We start with a helical minibinder of 73 residues, which lays its second and third helices against a bacterial protein containing a PadR-type transcription regulator N-terminal domain.

The target's sequence is: MSILSKQEELILLAVWRLHDEAYGVKIRKYLIEVTGCDISIGGIYVPLDRLVRKEFLQAYQGEPTPERGGMSKRYYKLTSEGVEALQEARRVHETLWEGLPQPSFSSG

The starting design is: MKTRRERLMERAEALRRENPDDGRINFYLQGIEEYLGEDADEPSAAPDLEEIPELLILLERLGRERRARRQQQ

Structure prediction before any mutation:
Amino acid sequence: MSILSKQEELILLAVWRLHDEAYGVKIRKYLIEVTGCDISIGGIYVPLDRLVRKEFLQAYQGEPTPERGGMSKRYYKLTSEGVEALQEARRVHETLWEGLPQPSFSSG
Amino acid sequence: MKTRRERLMERAEALRRENPDDGRINFYLQGIEEYLGEDADEPSAAPDLEEIPELLILLERLGRERRARRQQQ
């Protein structure tokens, strides 16, 4: 059983959401928009590299776009192992969230 | 005179030529190249050109260290 880091979980979910449009630039843009947090370029590509090496993602080359002089993009898709890791992370999160008592705060 | 984007692309291409078989360095280089190649005419899509030089410095150092290690085998 492998516990995903927060970075890894966000990246896997972004790849799942983006479907056939999941390449690094778009993944970063999507996550910045959703979280409202500034995420560095290294903050996207480091966990992408790790997830591919762990076989939670599979990388593939897409077709070049004419506007960019024929440069292809590296796209990502979830593997079954990546989906299973996300499902386990969700199960753990649901357990940890369940039944939380109301926190006490000082108002002063 | 070359733009800052063109100079950064040239640095990335040089680093790739220096490390043609290093899959890890080339993974990161493709990411940088994709970002430098993104549509620069969209103001909301402008790349973070300040971070890219820092990433290239780290990759240039990593490439030198990995090549030096291979030469000492």

Every structure and binding effect you will meet here is computed, and none is measured.

On the binder's helix 2, F27 nestles among target L48, D49, R74 and Y76, while Y28 lies against target Y45 and V46 and hydrogen bonds to target D49. Binder R24, Q30 and E34 add polar contacts, and Y35 and E38 reach target V25. From helix 3, binder E51, I52 and L55 gather around target I41. This is our current lead, and each design is built on, and compared with, whichever one leads at the time.

We begin with F27K/Y35F/G37Y, which is predicted to bind far worse. The complex cannot be modelled reliably, so we can only reason from what was there before. Lysine puts a charge where the F27 ring sat beside target L48 and R74, and F35 lacks the hydroxyl that bonded to target R28. Y37 adds bulk where glycine just grazed target R68. Any of these could contribute.

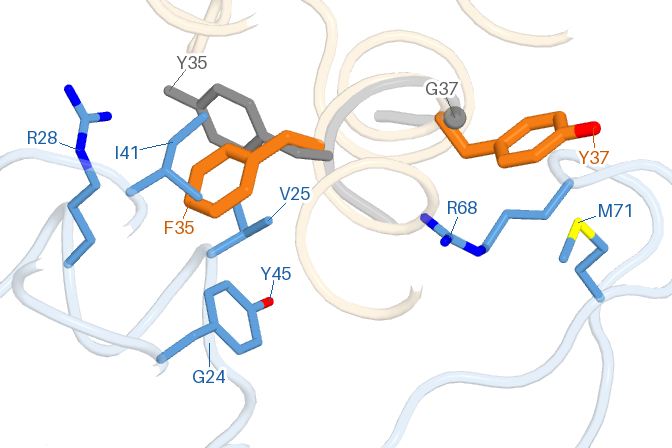
Y35F and G37Y are shown near target V25, R28, I41 and R68, with old side chains gray, new ones orange and target residues blue. Each close-up shows one of several predicted models, with close polar atoms joined by dashes; the discussion ignores those that don't recur across predictions.

With E34Y/E51M, affinity is expected to fall sharply, and no trustworthy binding geometry emerges. Both glutamates were hydrogen bonded to the target's backbone, E34 at R74 and E51 at I41 and G42. Backbone groups cannot easily move to meet a new partner, so a bulky ring or a nonpolar methionine is probably a poor substitute.

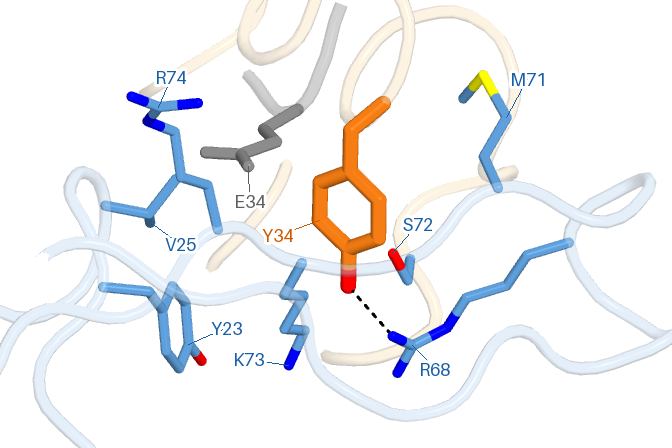
E34Y is shown beside target M71, S72, K73 and R74.

Y28V/E33D/Y35F is expected to hurt. The small V28 only brushes target Y45, giving up the tyrosine's broad packing and its hydrogen bond to target D49. F35 loses the bond to target R28 but packs more widely, and position 33 still just skims target M71. Binder R24 also loses its salt bridge, and E34 its contact with target K73. The missing ring at 28 is a plausible cause, though it is not isolated.

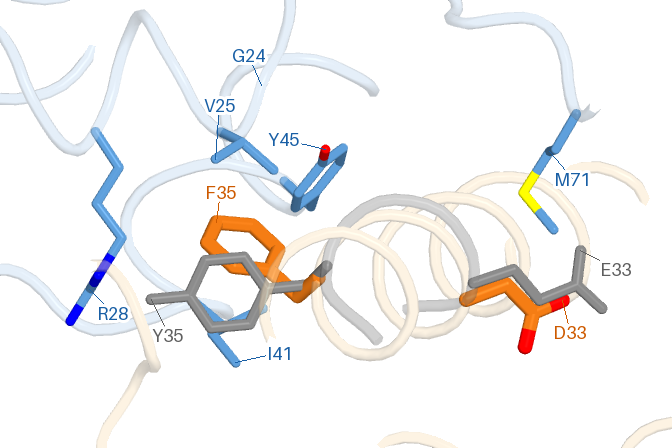
Y35F and E33D appear with target V25, R28, I41, Y45 and M71.

Next comes Y35V/L55M, and it is predicted to bind better. V35 keeps its contact with target I41 while giving up target V25 and the hydrogen bond to target R28. M55 rests on I41, as the leucine did. Both aliphatic side chains suit an isoleucine partner, but the contacts alone do not explain the gain. This design becomes the current lead.

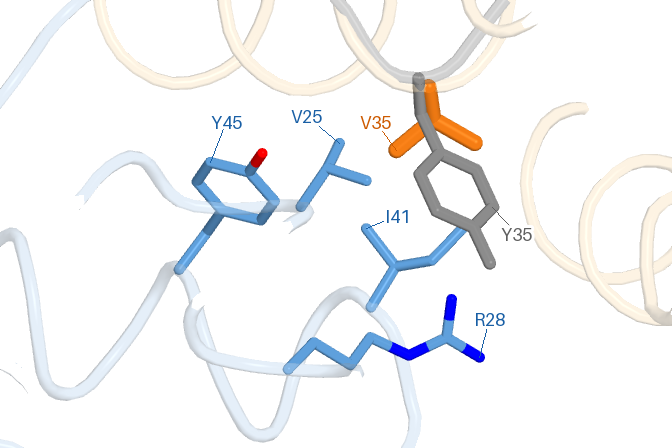
Y35V is shown among target V25, R28, I41 and Y45.

R24Q/Q72A is expected to enhance affinity. Binder R24 formed a salt bridge with target D49, but it also sat close to the positive target R53. Neutral glutamine touches both only lightly, so relief from repulsion may outweigh the lost bridge. Position 72 has no lasting target contact either way, making 24 the likelier source. We carry both replacements forward.

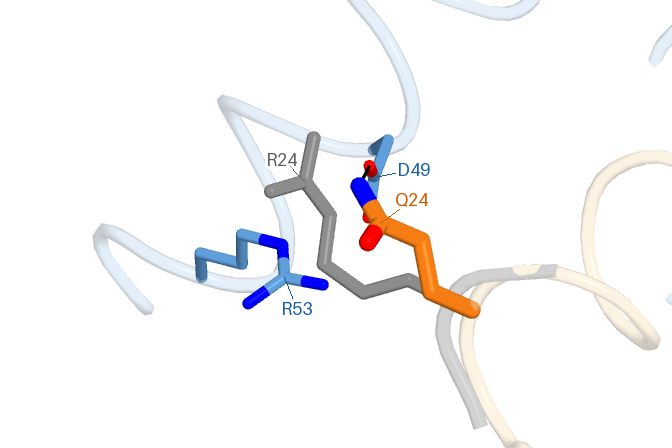
R24Q is shown next to target D49 and R53.

Now consider Q24N/E51L, predicted to be very harmful. The binder can no longer be placed with confidence. Asparagine shortens a side chain that made only slight contact, whereas leucine removes the carboxylate that bonded to the backbone of target I41 and G42. Those residues begin a helix, where exposed amides welcome a negative charge, so E51L is the stronger suspect.

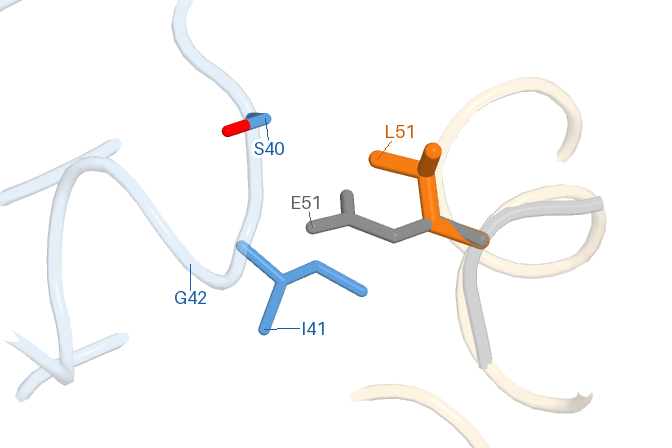
E51L is laid onto the earlier design's pose, beside target S40, I41 and G42.

F27Q/Y28W is expected to reduce affinity greatly, and it yields no dependable model of the complex. The original rings together covered target Y45, V46, L48, D49, R74 and Y76. Glutamine offers much less nonpolar surface than phenylalanine, and tryptophan needs more room than tyrosine, so either could spoil that fit.

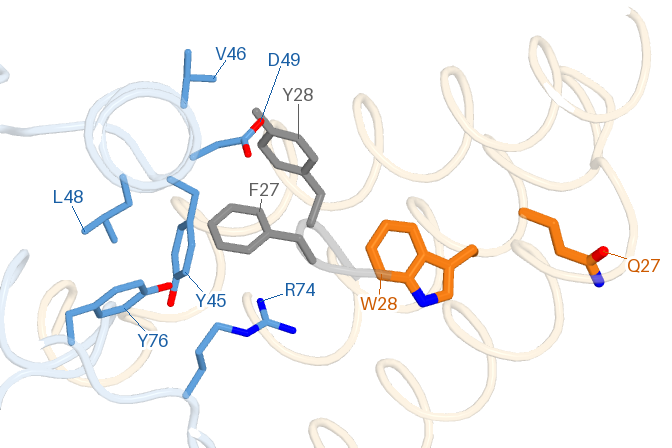
F27Q and Y28W are overlaid on the earlier pose, with target Y45, V46, L48, D49, R74 and Y76.

For N26R/E38D, the prediction is much worse binding. In the current lead, E38 hydrogen bonds to target Y23 and forms a salt bridge with target K29. The shorter aspartate loses both and pairs with target R68, while position 26 loses its faint touch on target R74.

Helix 3 changes too. Binder D48 lets go of target I41 and of its salt bridge to target R28, and E51 takes over that bridge while losing its bond to the I41 backbone. Some new packing by binder Q24 and M55 apparently does not compensate.

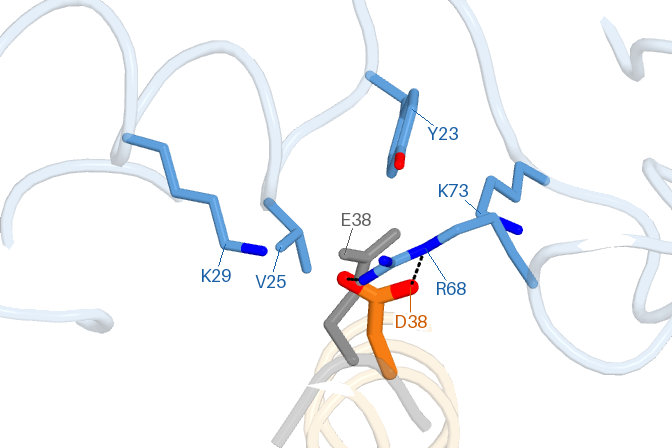
E38D is shown with target Y23, V25, K29 and R68.

E38V/D41N/I52L is expected to hurt a great deal. V38 still leans on target V25, but it has no polar group for target Y23 or K29. Binder L52 keeps the packing on target I41, and binder position 41 remains without a steady partner. Once again, binder D48 loses target R28 and I41, suggesting that nonpolar contact alone cannot replace these charged pairs.

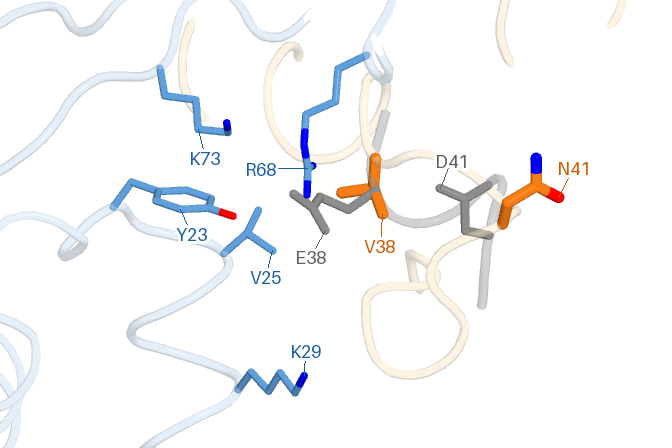
E38V and D41N are shown with target Y23, V25, K29 and R68.

The design Y28F/G37D/E60R is predicted to bind far worse. F28 stays on target Y45 and V46 but loses target D49. D37 trades glycine's backbone hydrogen bond to target R68 for packing on target M71, and R60 has no steady partner. Elsewhere, binder D41 meets target R68, D48 loses target R28 and I41, and E51 gives up target S40 while bridging to R28. That rearrangement may be the cost, but we cannot assign it to one replacement.

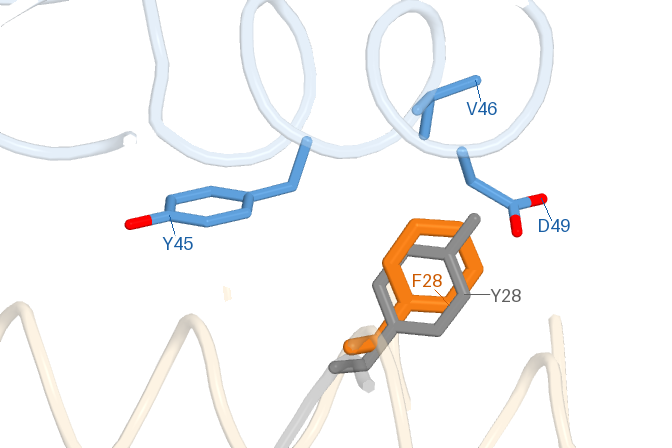
Y28F is shown against target Y45, V46 and D49.

Y28F/E51D is expected to reduce affinity substantially, yet the contacts change rather little. F28 keeps its packing without the hydrogen bond to target D49, and D51 still bonds to the backbone of target I41 and G42. Binder M55 gains target G42 as D48 loses target I41. Perhaps the shorter acid makes helix 3 shift to keep its bonds, though the size of the drop is unexplained.

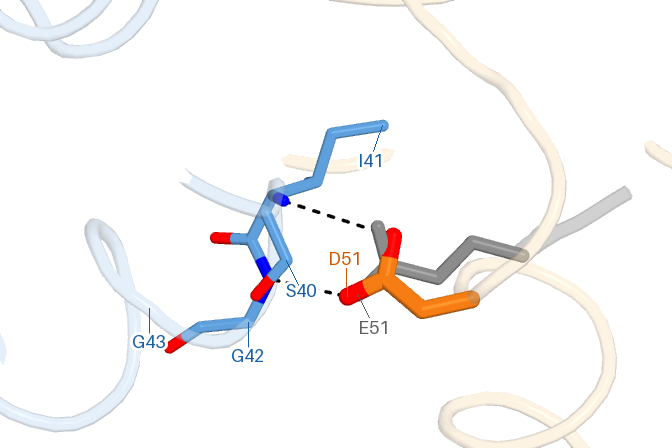
E51D is shown beside target S40, I41, G42 and G43.

Take V35R/E51V, which is predicted to be severely harmful. No reliable arrangement of the two proteins is found. Valine at 51 cannot accept the target's backbone hydrogen bonds, and arginine at 35 brings a long, charged side chain to a nonpolar contact with target I41. Either might disrupt this patch.

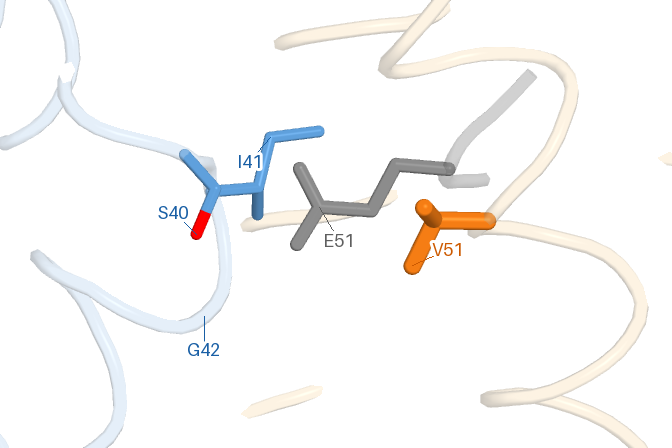
E51V is shown with target S40, I41 and G42.

With Y28W/D48M, we get a design predicted to bind much worse. W28 touches target G42, Y45 and V46 but leaves target D49. M48 lies against target R28 and I41, with no charge to form the salt bridge. Binder E51 also loses its bond to target G42, and I52 loses target I41, so the larger ring may be crowding the site that helix 3 uses.

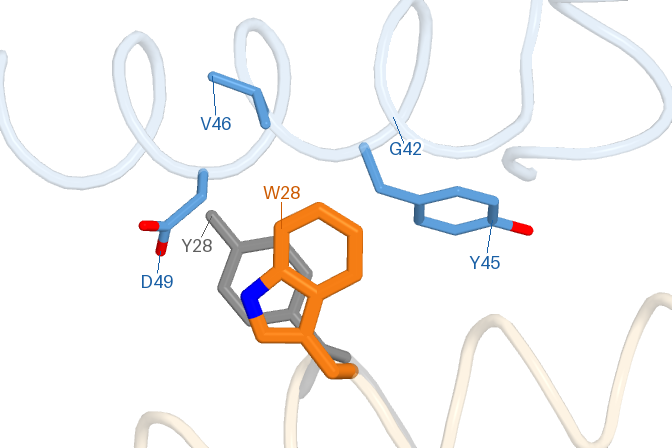
Y28W is shown among target G42, Y45, V46 and D49.

Y28F/G37D/A40T is expected to help. F28 gives up the hydrogen bond but remains packed against target Y45, V46 and D49. D37 exchanges the backbone bond to target R68 for contact with target M71, and T40, in a loop, just reaches R68.

Notice that we saw Y28F/G37D fare badly alongside E60R. This time, binder D48 and E51 keep their contacts, which may account for the difference. We cannot tell whether adding T40 or keeping E60 matters more. All three replacements enter the current lead.

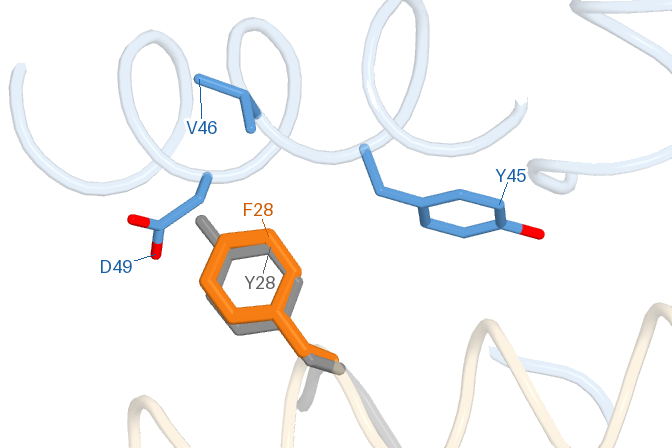
Y28F appears with target Y45, V46 and D49.

N26Y/E51K/I52V is predicted to bind far worse, with no convincing placement on the target. Lysine reverses the charge facing the backbone amides of target I41 and G42, which is likely unfavorable. Valine also trims a side chain that rested on target I41, and tyrosine adds bulk near target R74.

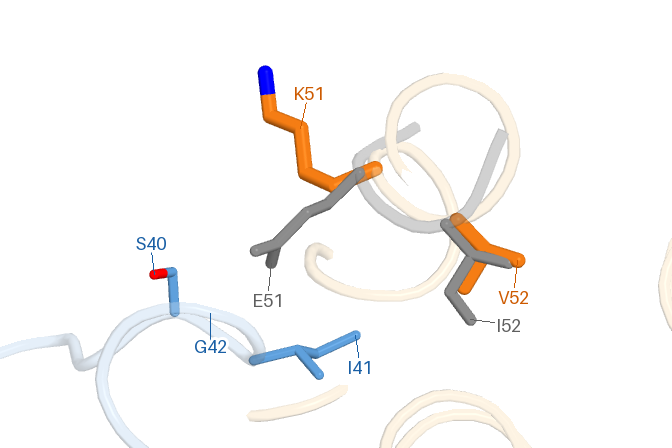
E51K and I52V are laid onto the earlier pose, beside target S40, I41 and G42.

E34V/D48N/E51S is expected to hurt badly, and its binding geometry is uncertain. Three engaged acids disappear together. E34 bonded to target Y45 and the R74 backbone, D48 paired with target R28, and E51 capped the target helix. Asparagine and serine can still form hydrogen bonds, but probably lack the charge or reach for those roles.

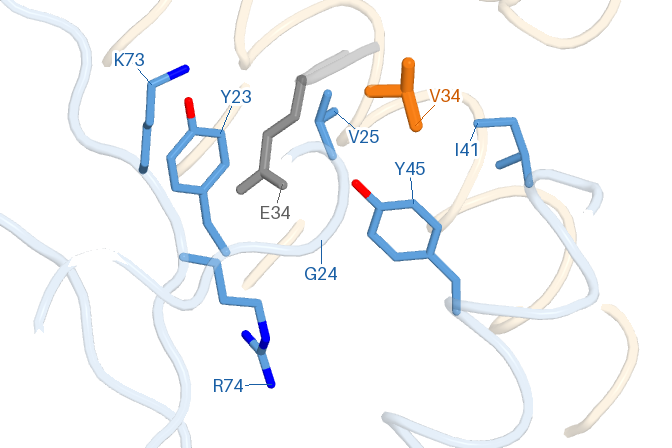
E34V is shown near target Y23, V25, Y45, K73 and R74.

Q30M/E51Q is predicted to be strongly harmful. M30 still lies against target R74 but no longer hydrogen bonds to it. Q51 keeps the backbone bond to target I41 and loses the one to G42. Glutamine matches glutamate in length but is neutral, with one accepting oxygen, so shape alone may not be enough. Either replacement could bear the cost.

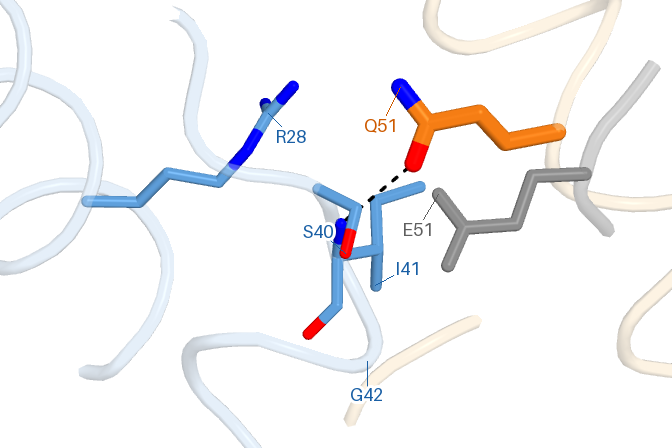
E51Q is shown with target R28, S40, I41 and G42.

Then there is M1G/E13R/D39F, which is expected to enhance affinity. None of these positions holds a steady target contact before or after, so the interface offers no direct explanation. The binder becomes less negative, and its loop around 39 may behave differently, but any link to the gain is conjecture. We keep all three.

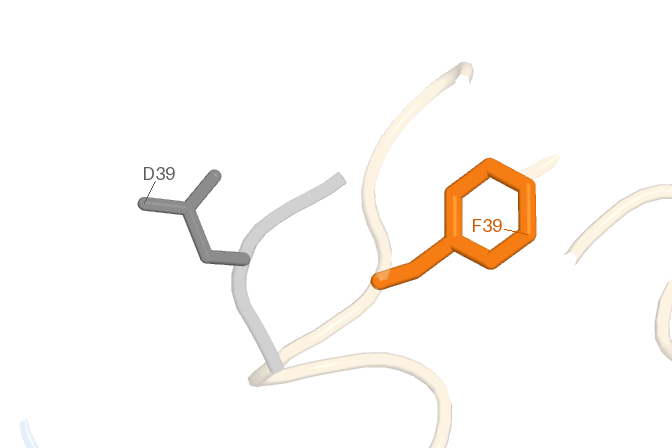
D39F is shown with the old binder laid onto the new pose and no target residue close enough to draw.

That design is the best overall. It carries M1G/E13R/R24Q/Y28F/Y35V/G37D/D39F/A40T/L55M/Q72A, has a confidently modelled interface, and is predicted to bind far better than the start.

Its sequence is: GKTRRERLMERARALRRENPDDGQINFFLQGIEEVLDEFTDEPSAAPDLEEIPEMLILLERLGRERRARRQAQ

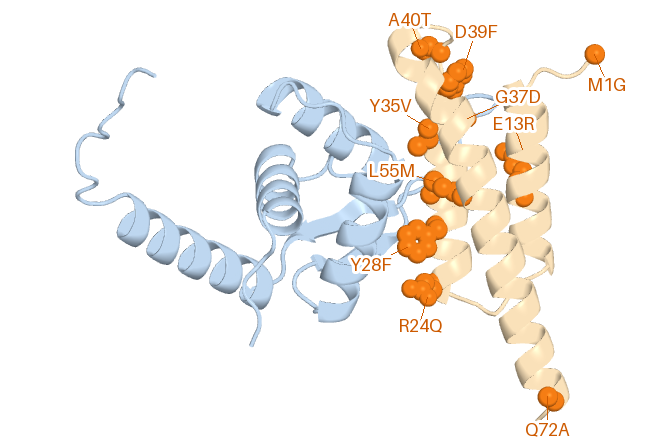
The whole final complex is shown with the target pale blue, the binder pale orange and side chains that differ from the start as orange spheres.

So what does this target want? On helix 2, the predictions favor phenylalanine at 27 and phenylalanine or tyrosine at 28, covering the target surface around Y45, V46, L48 and Y76. Polar side chains surround those rings. A neutral Q24 bonds to target D49, Q30 to target Q61 and R74, and E34 to target Y45 and the R74 backbone. A full-length glutamate at 38 reaches target Y23 and K29, while binder E33 and D37 rest on target M71.

Around target I41, the predictions favor aliphatic side chains at binder 35, 52 and 55, an aspartate at 48 for target R28, and a glutamate at 51 to cap the target helix. Every design that replaces E51 is predicted to bind far worse, although each also carries another replacement.

With the same caution about combined replacements, the predictions argue against losing the ring at 27, putting valine or tryptophan at 28, shortening or neutralizing the acids at 38 and 51, removing those at 34 and 48, and placing positive charge beside target R53 or I41.